User: The target is a dienelactone hydrolase family protein from Bacillaceae.

Target sequence: MMKNHNMAIVLVHEIYGVNEHMKYMKEILSKLGIDIICPNLLHKEIPYSYSEEEFAYENFTQNVGFEKGVQQINQVIAELKQQYRRVGVIGFSIGATIAWLCGENKICDFVIGCYGSRIRDFERMSYSYVH

Starting antibody Fv: VH: EVKLQQSGAELARPGTSVKLSCKASGYTYTSAYFQWIKQRPGQGLEWIGAVSPYDGDTRFSQKFKGKATLTADKSSSTAYMQLSSLSSEDSAVYFCARTRYDITVSDGDFLMYWGQGTSVTVSA VL: DIVMTQSQKFMSTSIGDRVSITCKASQNVYPFLAWYQQKPGQSPKLLIYSASNRYTGVPDRFIGSESGTDFTLTISNMQSEDLADYFCQQSFSSLRAFGAGTKLELK

Structure prediction before any mutation:
Amino acid sequence: MMKNHNMAIVLVHEIYGVNEHMKYMKEILSKLGIDIICPNLLHKEIPYSYSEEEFAYENFTQNVGFEKGVQQINQVIAELKQQYRRVGVIGFSIGATIAWLCGENKICDFVIGCYGSRIRDFERMSYSYVH
Amino acid sequence: EVKLQQSGAELARPGTSVKLSCKASGYTYTSAYFQWIKQRPGQGLEWIGAVSPYDGDTRFSQKFKGKATLTADKSSSTAYMQLSSLSSEDSAVYFCARTRYDITVSDGDFLMYWGQGTSVTVSA
Amino acid sequence: DIVMTQSQKFMSTSIGDRVSITCKASQNVYPFLAWYQQKPGQSPKLLIYSASNRYTGVPDRFIGSESGTDFTLTISNMQSEDLADYFCQQSFSSLRAFGAGTKLELK
């Protein structure tokens, strides 16, 4: 991987993990020339499907939680700040809550919270910007 | 060095079961799923499913639900696949494979490590 | 489910030729596609990941490319050790679908 760059963005996934929605978002944003990282907070290589929502929610509350999630994302941000001039966070649904909490700690340079429906409806997501 | 060592060839009668194993050694990425792939003689690769050695989580292609049972033993770094109700269509070589999964490596979805394969023959 | 179609099951070729193997996805998989090589009696080996990136140790005569849902593996200056089966696989969805494979044979 190359040298120091202007900006990196950390994506914070929904309760399902790094699924098609996250992969799509990474692809779209990467086409803007921005380095994108999506840490897997579930430690599950294969994400939950949308039909497994109750399992995904239970797993998040039992094994991840907002406190541990924020800690993990802040650690990634701190590491990226050593390589990039600016580091932002974009969170989706429950990941948006984590992103907002990271912004309150003033570790990242900006935060965007995204709230949307399933992957097939993601173009109707609402967005919030904080800087 | 990463190695996936699979159990030896199996000869079985129709209607019985066999249990295959895949042992990982030298693998530093402990949460990567063990993935299983079927290949009939002269045919292509079919993804069967995967099992997490971390928490035992399993995923299956729809074709193999009820046919394959996947388990993992974290302490021995070994995954197992049991094939039930064997028929001639189950005669194939079965591979285990793993990615280089890492929480910080976002493109770890590609099967970098493959076992040598286990031949299963179901004779009528 | 995403279906990966390799329309050519066999391709006849000669040493030194330029060969192109195609794979079509039933829906957009972006660059989440890999190519694997399998020689007789051996396990598959990763050649190309993320549609166009050569895996470590893969010669630069292997070139992966994409156009929409169409993916191509090109072998420039084909060598005898390149005679093998070639499979594409998508990794966009959680169900990892393989193409049926393409076997390269000498004329």

Expert: The structures and binding outcomes here are all predictions, with no measurements behind them.

User: Numbering each chain sequentially, with H: for heavy, L: for light and no prefix for the target, is isoleucine in place of H:Ser106, with threonine in place of L:Ser91, bad news for binding?

Expert: No, good news: predicted binding rises. In CDR-H3, serine only grazes Lys26, whereas isoleucine packs against Val18, Met22, Lys23, Lys26 and Cys38. L:Thr91 keeps the backbone hydrogen bond to Lys23. Covering that greasy patch probably helps, though the changes aren't tested separately. Both carry forward.

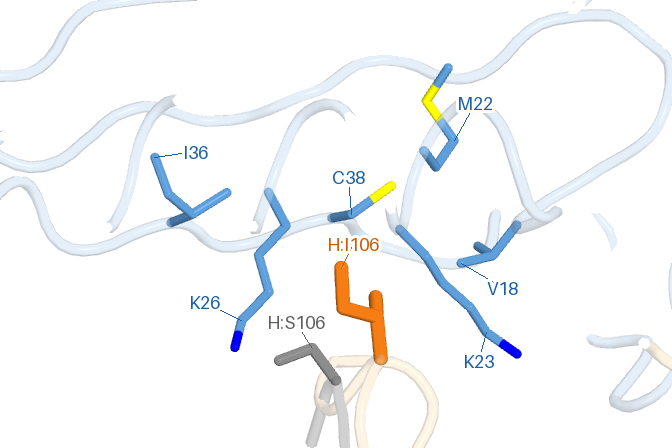
Isoleucine (orange) in place of H:Ser106 (gray), with target residues including Val18, Met22 and Lys26 in blue. Dashes in these pictures mark polar contacts in a single prediction; the description keeps to bonds found in a majority of the models.

User: What happens to affinity with aspartate in place of L:Phe32 and asparagine in place of L:Ser94?

Expert: Predicted affinity falls. L:Asn94 gains a hydrogen bond to Pro47's backbone, but L:Asp32 hardly reaches Lys23, where phenylalanine packed. The lysine's hydrocarbon stem may favor a ring over an opposite charge.

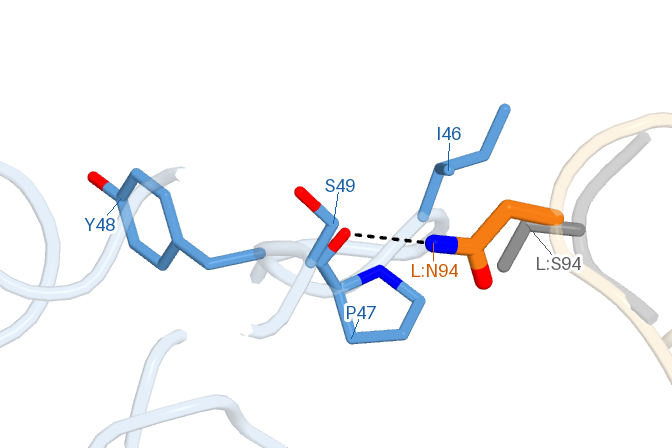
Asparagine in place of L:Ser94, near Ile46 and Pro47.

User: Is valine in place of H:Ile103 a help, a hindrance or neither?

Expert: Neither, in the prediction. Both residues pack on His43 and bond backbone to backbone with Asn40, so the extra carbon seems dispensable. Isoleucine stays.

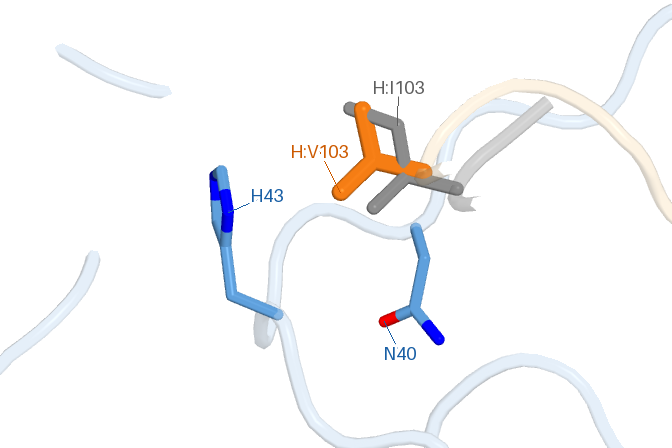
Valine in place of H:Ile103, beside Asn40 and His43.

User: Does tyrosine in place of H:Ile106 make a better or a worse binder?

Expert: Neither; predicted binding stays comparable. Yet tyrosine finds no stable contact, and the H:Ile103 bond to Asn40 and the H:Asp107 salt bridge to Lys26 vanish. The contacts don't explain this tolerance. Isoleucine remains.

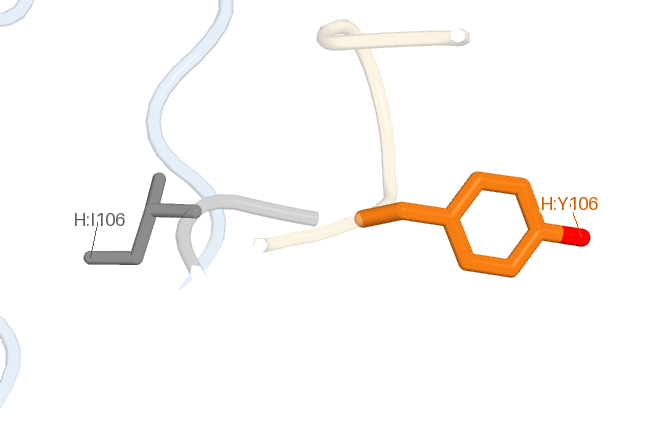
Tyrosine in place of H:Ile106, with the old binder overlaid on the new pose and no target residue near enough to draw.

User: Might a mutant with tryptophan in place of H:Ala50 and histidine in place of H:Tyr101 bind more poorly?

Expert: Yes, far poorer binding is expected, and no reliable bound arrangement emerges. H:Ala50 sat just within reach of Ile46, and H:Tyr101 packed on Glu45. Tryptophan may be too bulky, but either change could be responsible.

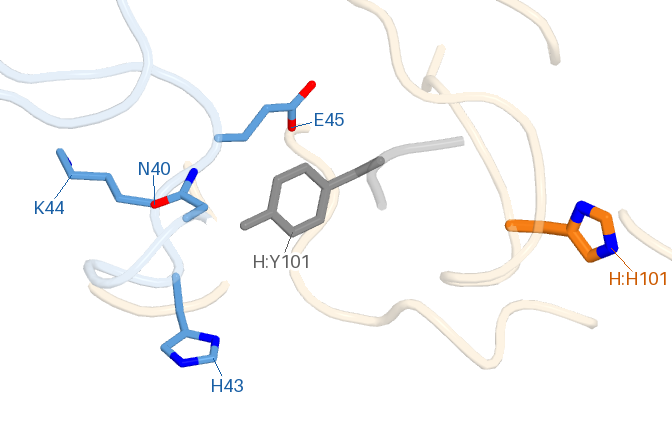
Histidine in place of H:Tyr101, overlaid on the earlier design's pose near His43 and Glu45.

User: In what direction, if any, does serine in place of H:Tyr101 move binding?

Expert: Predicted binding stays put, and tyrosine is retained. Serine gives up the packing on Glu45, which also loses its hydrogen bond from H:Thr99. New bonds to Glu45 from H:Gln35 and L:Arg96 may compensate.

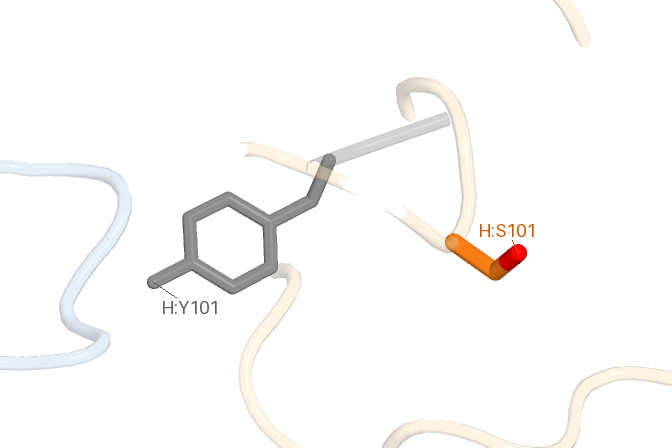
Serine in place of H:Tyr101, with the old binder overlaid on the new pose and no target residue near enough to draw.

User: Is asparagine in place of H:Tyr33, with aspartate in place of H:Tyr101, bad news?

Expert: Yes, predicted binding suffers. In CDR-H1, H:Asn33 still packs on Glu45 and Ile46 but lacks tyrosine's hydrogen bond to Lys44. H:Asp101 loses contact with Glu45, perhaps through charge repulsion, and the H:Asp107 bridge to Lys26 breaks.

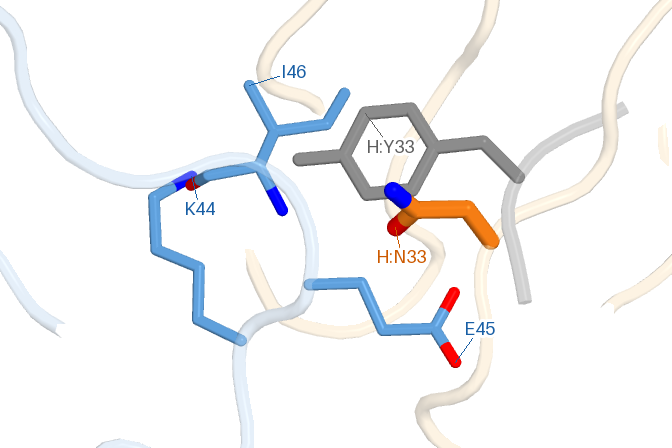
Asparagine in place of H:Tyr33, beside Lys44, Glu45 and Ile46.

User: What happens to affinity with valine in place of H:Thr104?

Expert: Computed affinity holds steady. Both residues merely brush Ile37 and Cys38, with valine also skimming Pro39, so the hydroxyl seems to matter little here. Threonine stays.

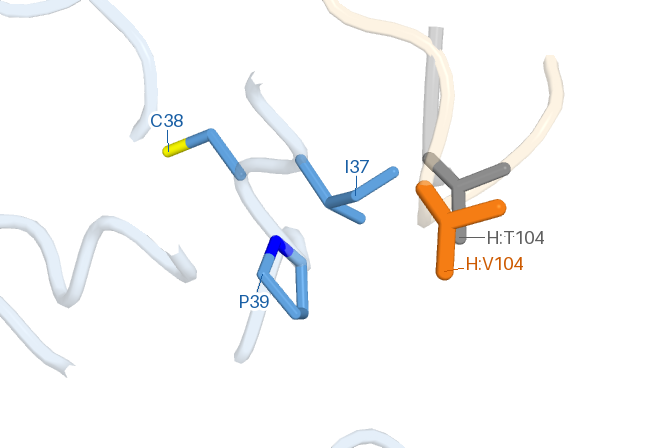
Valine in place of H:Thr104, near Ile37, Cys38 and Pro39.

User: What's your verdict on phenylalanine in place of H:Tyr101?

Expert: A predicted help, making this the best design so far. Tyrosine packed only on Glu45, while phenylalanine also reaches Asn40 and His43. Without the hydroxyl, the ring apparently settles more fully against this loop.

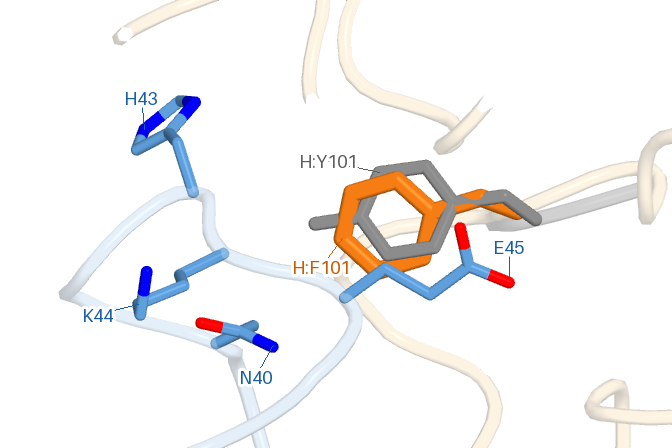
Phenylalanine in place of H:Tyr101, beside Asn40, His43 and Glu45.

User: Do leucine in place of H:Phe101 and methionine in place of L:Phe32 make a better or a worse binder?

Expert: A much worse one, by prediction, with no dependable model of the complex. One ring lay against Asn40, His43 and Glu45, the other against Lys23. Hydrophobic character alone may not replace their flat faces, though the two effects can't be separated.

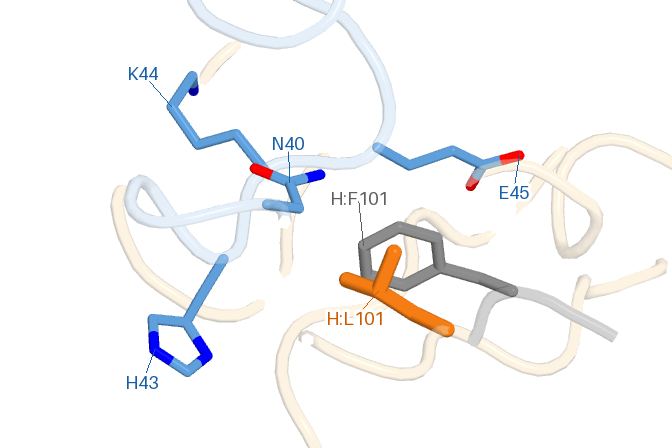
Leucine in place of H:Phe101, with Asn40, His43 and Glu45.

User: Might glutamate in place of H:Asp57, with tyrosine in place of H:Phe101, weaken binding?

Expert: Yes, poorer binding is expected. In CDR-H2, H:Glu57 keeps the Lys44 salt bridge and adds a hydrogen bond to Tyr48, but H:Tyr33 loses its bond to Lys44. H:Tyr101 hydrogen-bonds to Asn40 while packing only on Glu45, so it probably undoes phenylalanine's gain.

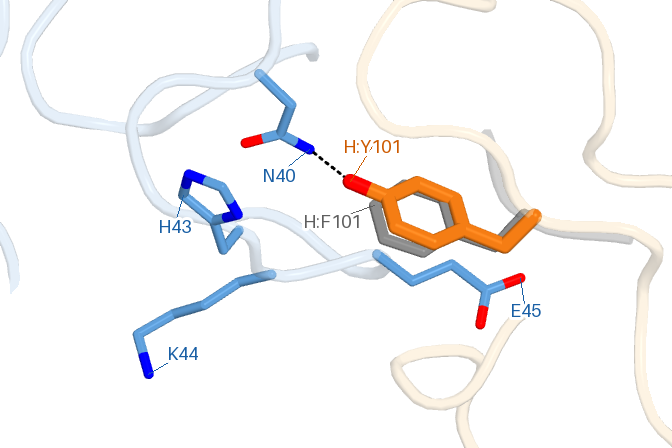
Tyrosine in place of H:Phe101, near Asn40, His43 and Glu45.

User: Which way does binding move with glycine in place of H:Ser31 and isoleucine in place of H:Thr99?

Expert: Upward, in the prediction, and both changes join the best design so far. H:Ser31 only grazed His43 and Glu45, whereas glycine bonds backbone to backbone with Glu45. H:Ile99 packs on Glu45 without threonine's hydrogen bond. Glu45 gains a hydrogen bond from H:Gln35 and a salt bridge with L:Arg96, and no longer lies close to the like-charged H:Asp109. Together, the changes seem to seat this glutamate better.

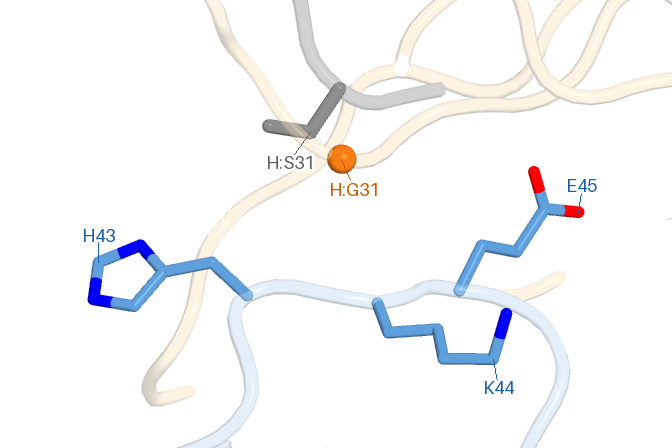
Glycine in place of H:Ser31, beside His43, Lys44 and Glu45.

User: Is tyrosine in place of H:Phe101, with tyrosine in place of L:Pro31, bad news?

Expert: No, the prediction is neutral, and neither is kept. H:Tyr101 bonds to Asn40's backbone but stops packing on His43, Lys44 and Glu45. L:Tyr31 adds Lys26 to proline's contact with Glu27, possibly offsetting that loss.

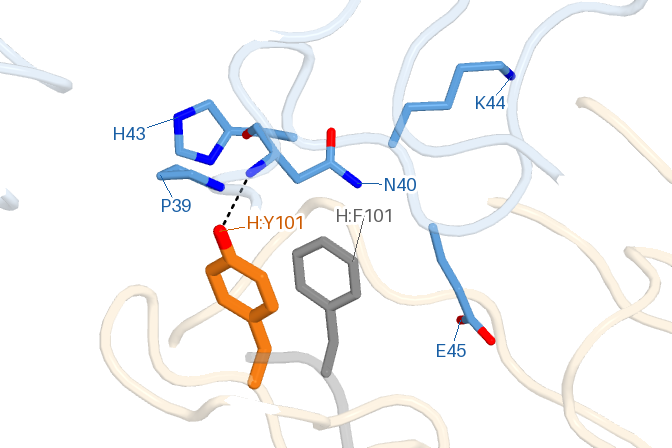
Tyrosine in place of H:Phe101, with Pro39, Asn40 and His43.

User: What happens to affinity with tyrosine in place of H:Arg59 and methionine in place of H:Ile106?

Expert: Predicted affinity falls. H:Met106 keeps isoleucine's contacts and adds Cys38. H:Tyr59 still packs on Ile46 and bonds to Pro47's backbone, but cannot form arginine's salt bridge with Glu52, which is the likelier cost.

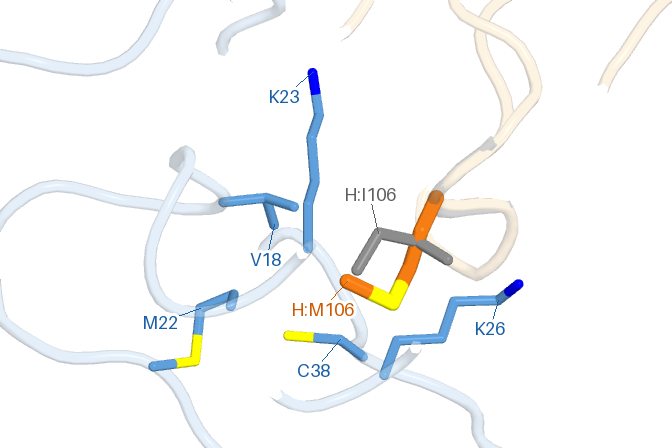
Methionine in place of H:Ile106, among Val18, Met22, Lys26 and Cys38.

User: Are threonine in place of H:Tyr33 and serine in place of L:Thr91 a help or a hindrance?

Expert: A large predicted hindrance. H:Thr33 gains a hydrogen bond to Glu45 but loses tyrosine's bonds to Lys44 and the Ile46 backbone, presumably for lack of reach. L:Ser91 keeps its backbone bond to Lys23, while H:Ile106 slips off Met22 and Lys23.

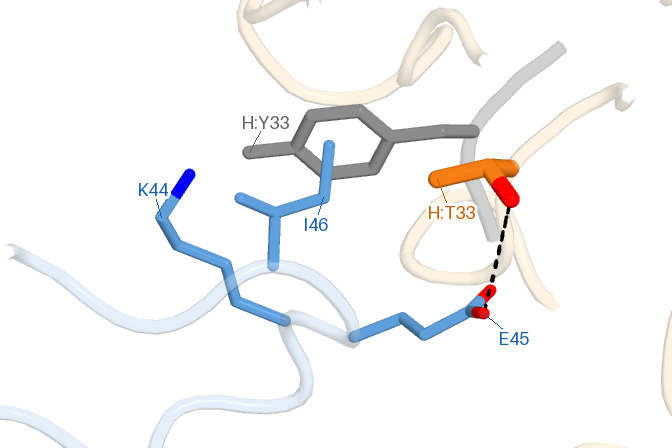
Threonine in place of H:Tyr33, near Lys44, Glu45 and Ile46.

User: Do arginine in place of H:Tyr33 and arginine in place of L:Phe32 make a better or a worse binder?

Expert: A far worse one is predicted, without any credible binding position. The rings that met Lys44 and Lys23 both become positive side chains, which those lysines plausibly repel.

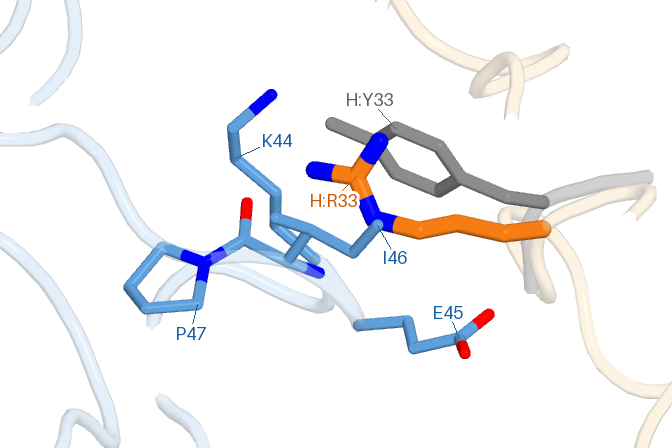
Arginine in place of H:Tyr33, overlaid on the earlier design's pose near Lys44, Glu45 and Ile46.

User: Might a mutant with valine in place of H:Tyr33 and aspartate in place of L:Ser94 bind more poorly?

Expert: Yes, much poorer binding is expected. H:Val33 still packs on Glu45 and Ile46 but cannot make tyrosine's side-chain hydrogen bonds, and Glu45 loses its bonds to H:Gly31 and H:Gln35. L:Asp94, like serine, makes only glancing contact, so losing tyrosine seems the main cause.

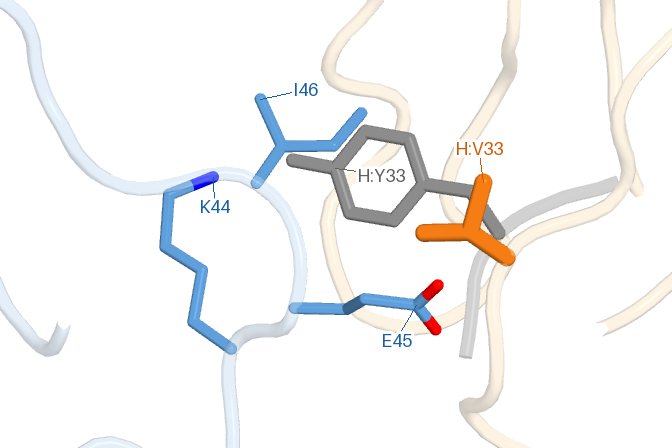
Valine in place of H:Tyr33, with Lys44, Glu45 and Ile46.

User: Which design is best overall?

Expert: The one combining H:Gly31, H:Ile99, H:Phe101, H:Ile106 and L:Thr91. It is predicted to bind far better than the start, with a confidently modelled interface.

Final sequence: VH: EVKLQQSGAELARPGTSVKLSCKASGYTYTGAYFQWIKQRPGQGLEWIGAVSPYDGDTRFSQKFKGKATLTADKSSSTAYMQLSSLSSEDSAVYFCARIRFDITVIDGDFLMYWGQGTSVTVSA VL: DIVMTQSQKFMSTSIGDRVSITCKASQNVYPFLAWYQQKPGQSPKLLIYSASNRYTGVPDRFIGSESGTDFTLTISNMQSEDLADYFCQQTFSSLRAFGAGTKLELK

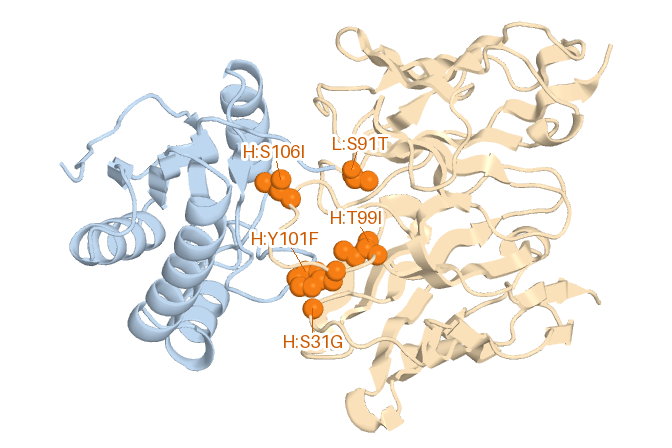
The final complex, with the target pale blue, the binder pale orange and the changed side chains as orange spheres.

User: What does this target want from a binder?

Expert: The predictions favor a close grip on the loop from Asn40 to Pro47. Glu45 is central, taking a backbone bond from H:Gly31, packing from H:Ile99 and polar partners in H:Gln35 and L:Arg96. Phenylalanine does best of the residues tried at H:101, and tyrosine at H:33 supplies both packing and hydrogen bonds. H:Asp55 and H:Asp57 pair with Lys44, and H:Arg59 with Glu52.

On the helix, they favor L:Phe32 and L:Phe92 against Lys23, with H:Asp109 and H:Asp107 balancing Lys23 and Lys26. Isoleucine at H:106, adopted alongside L:Thr91, covers Val18 and Met22, although tyrosine is tolerated. H:103 and H:104 accept valine without benefit.

The predictions argue against replacing H:Tyr33 or L:Phe32, and more tentatively against bulk at H:50 or losing the charge at H:59. All of those come from paired changes, so each position's share remains uncertain.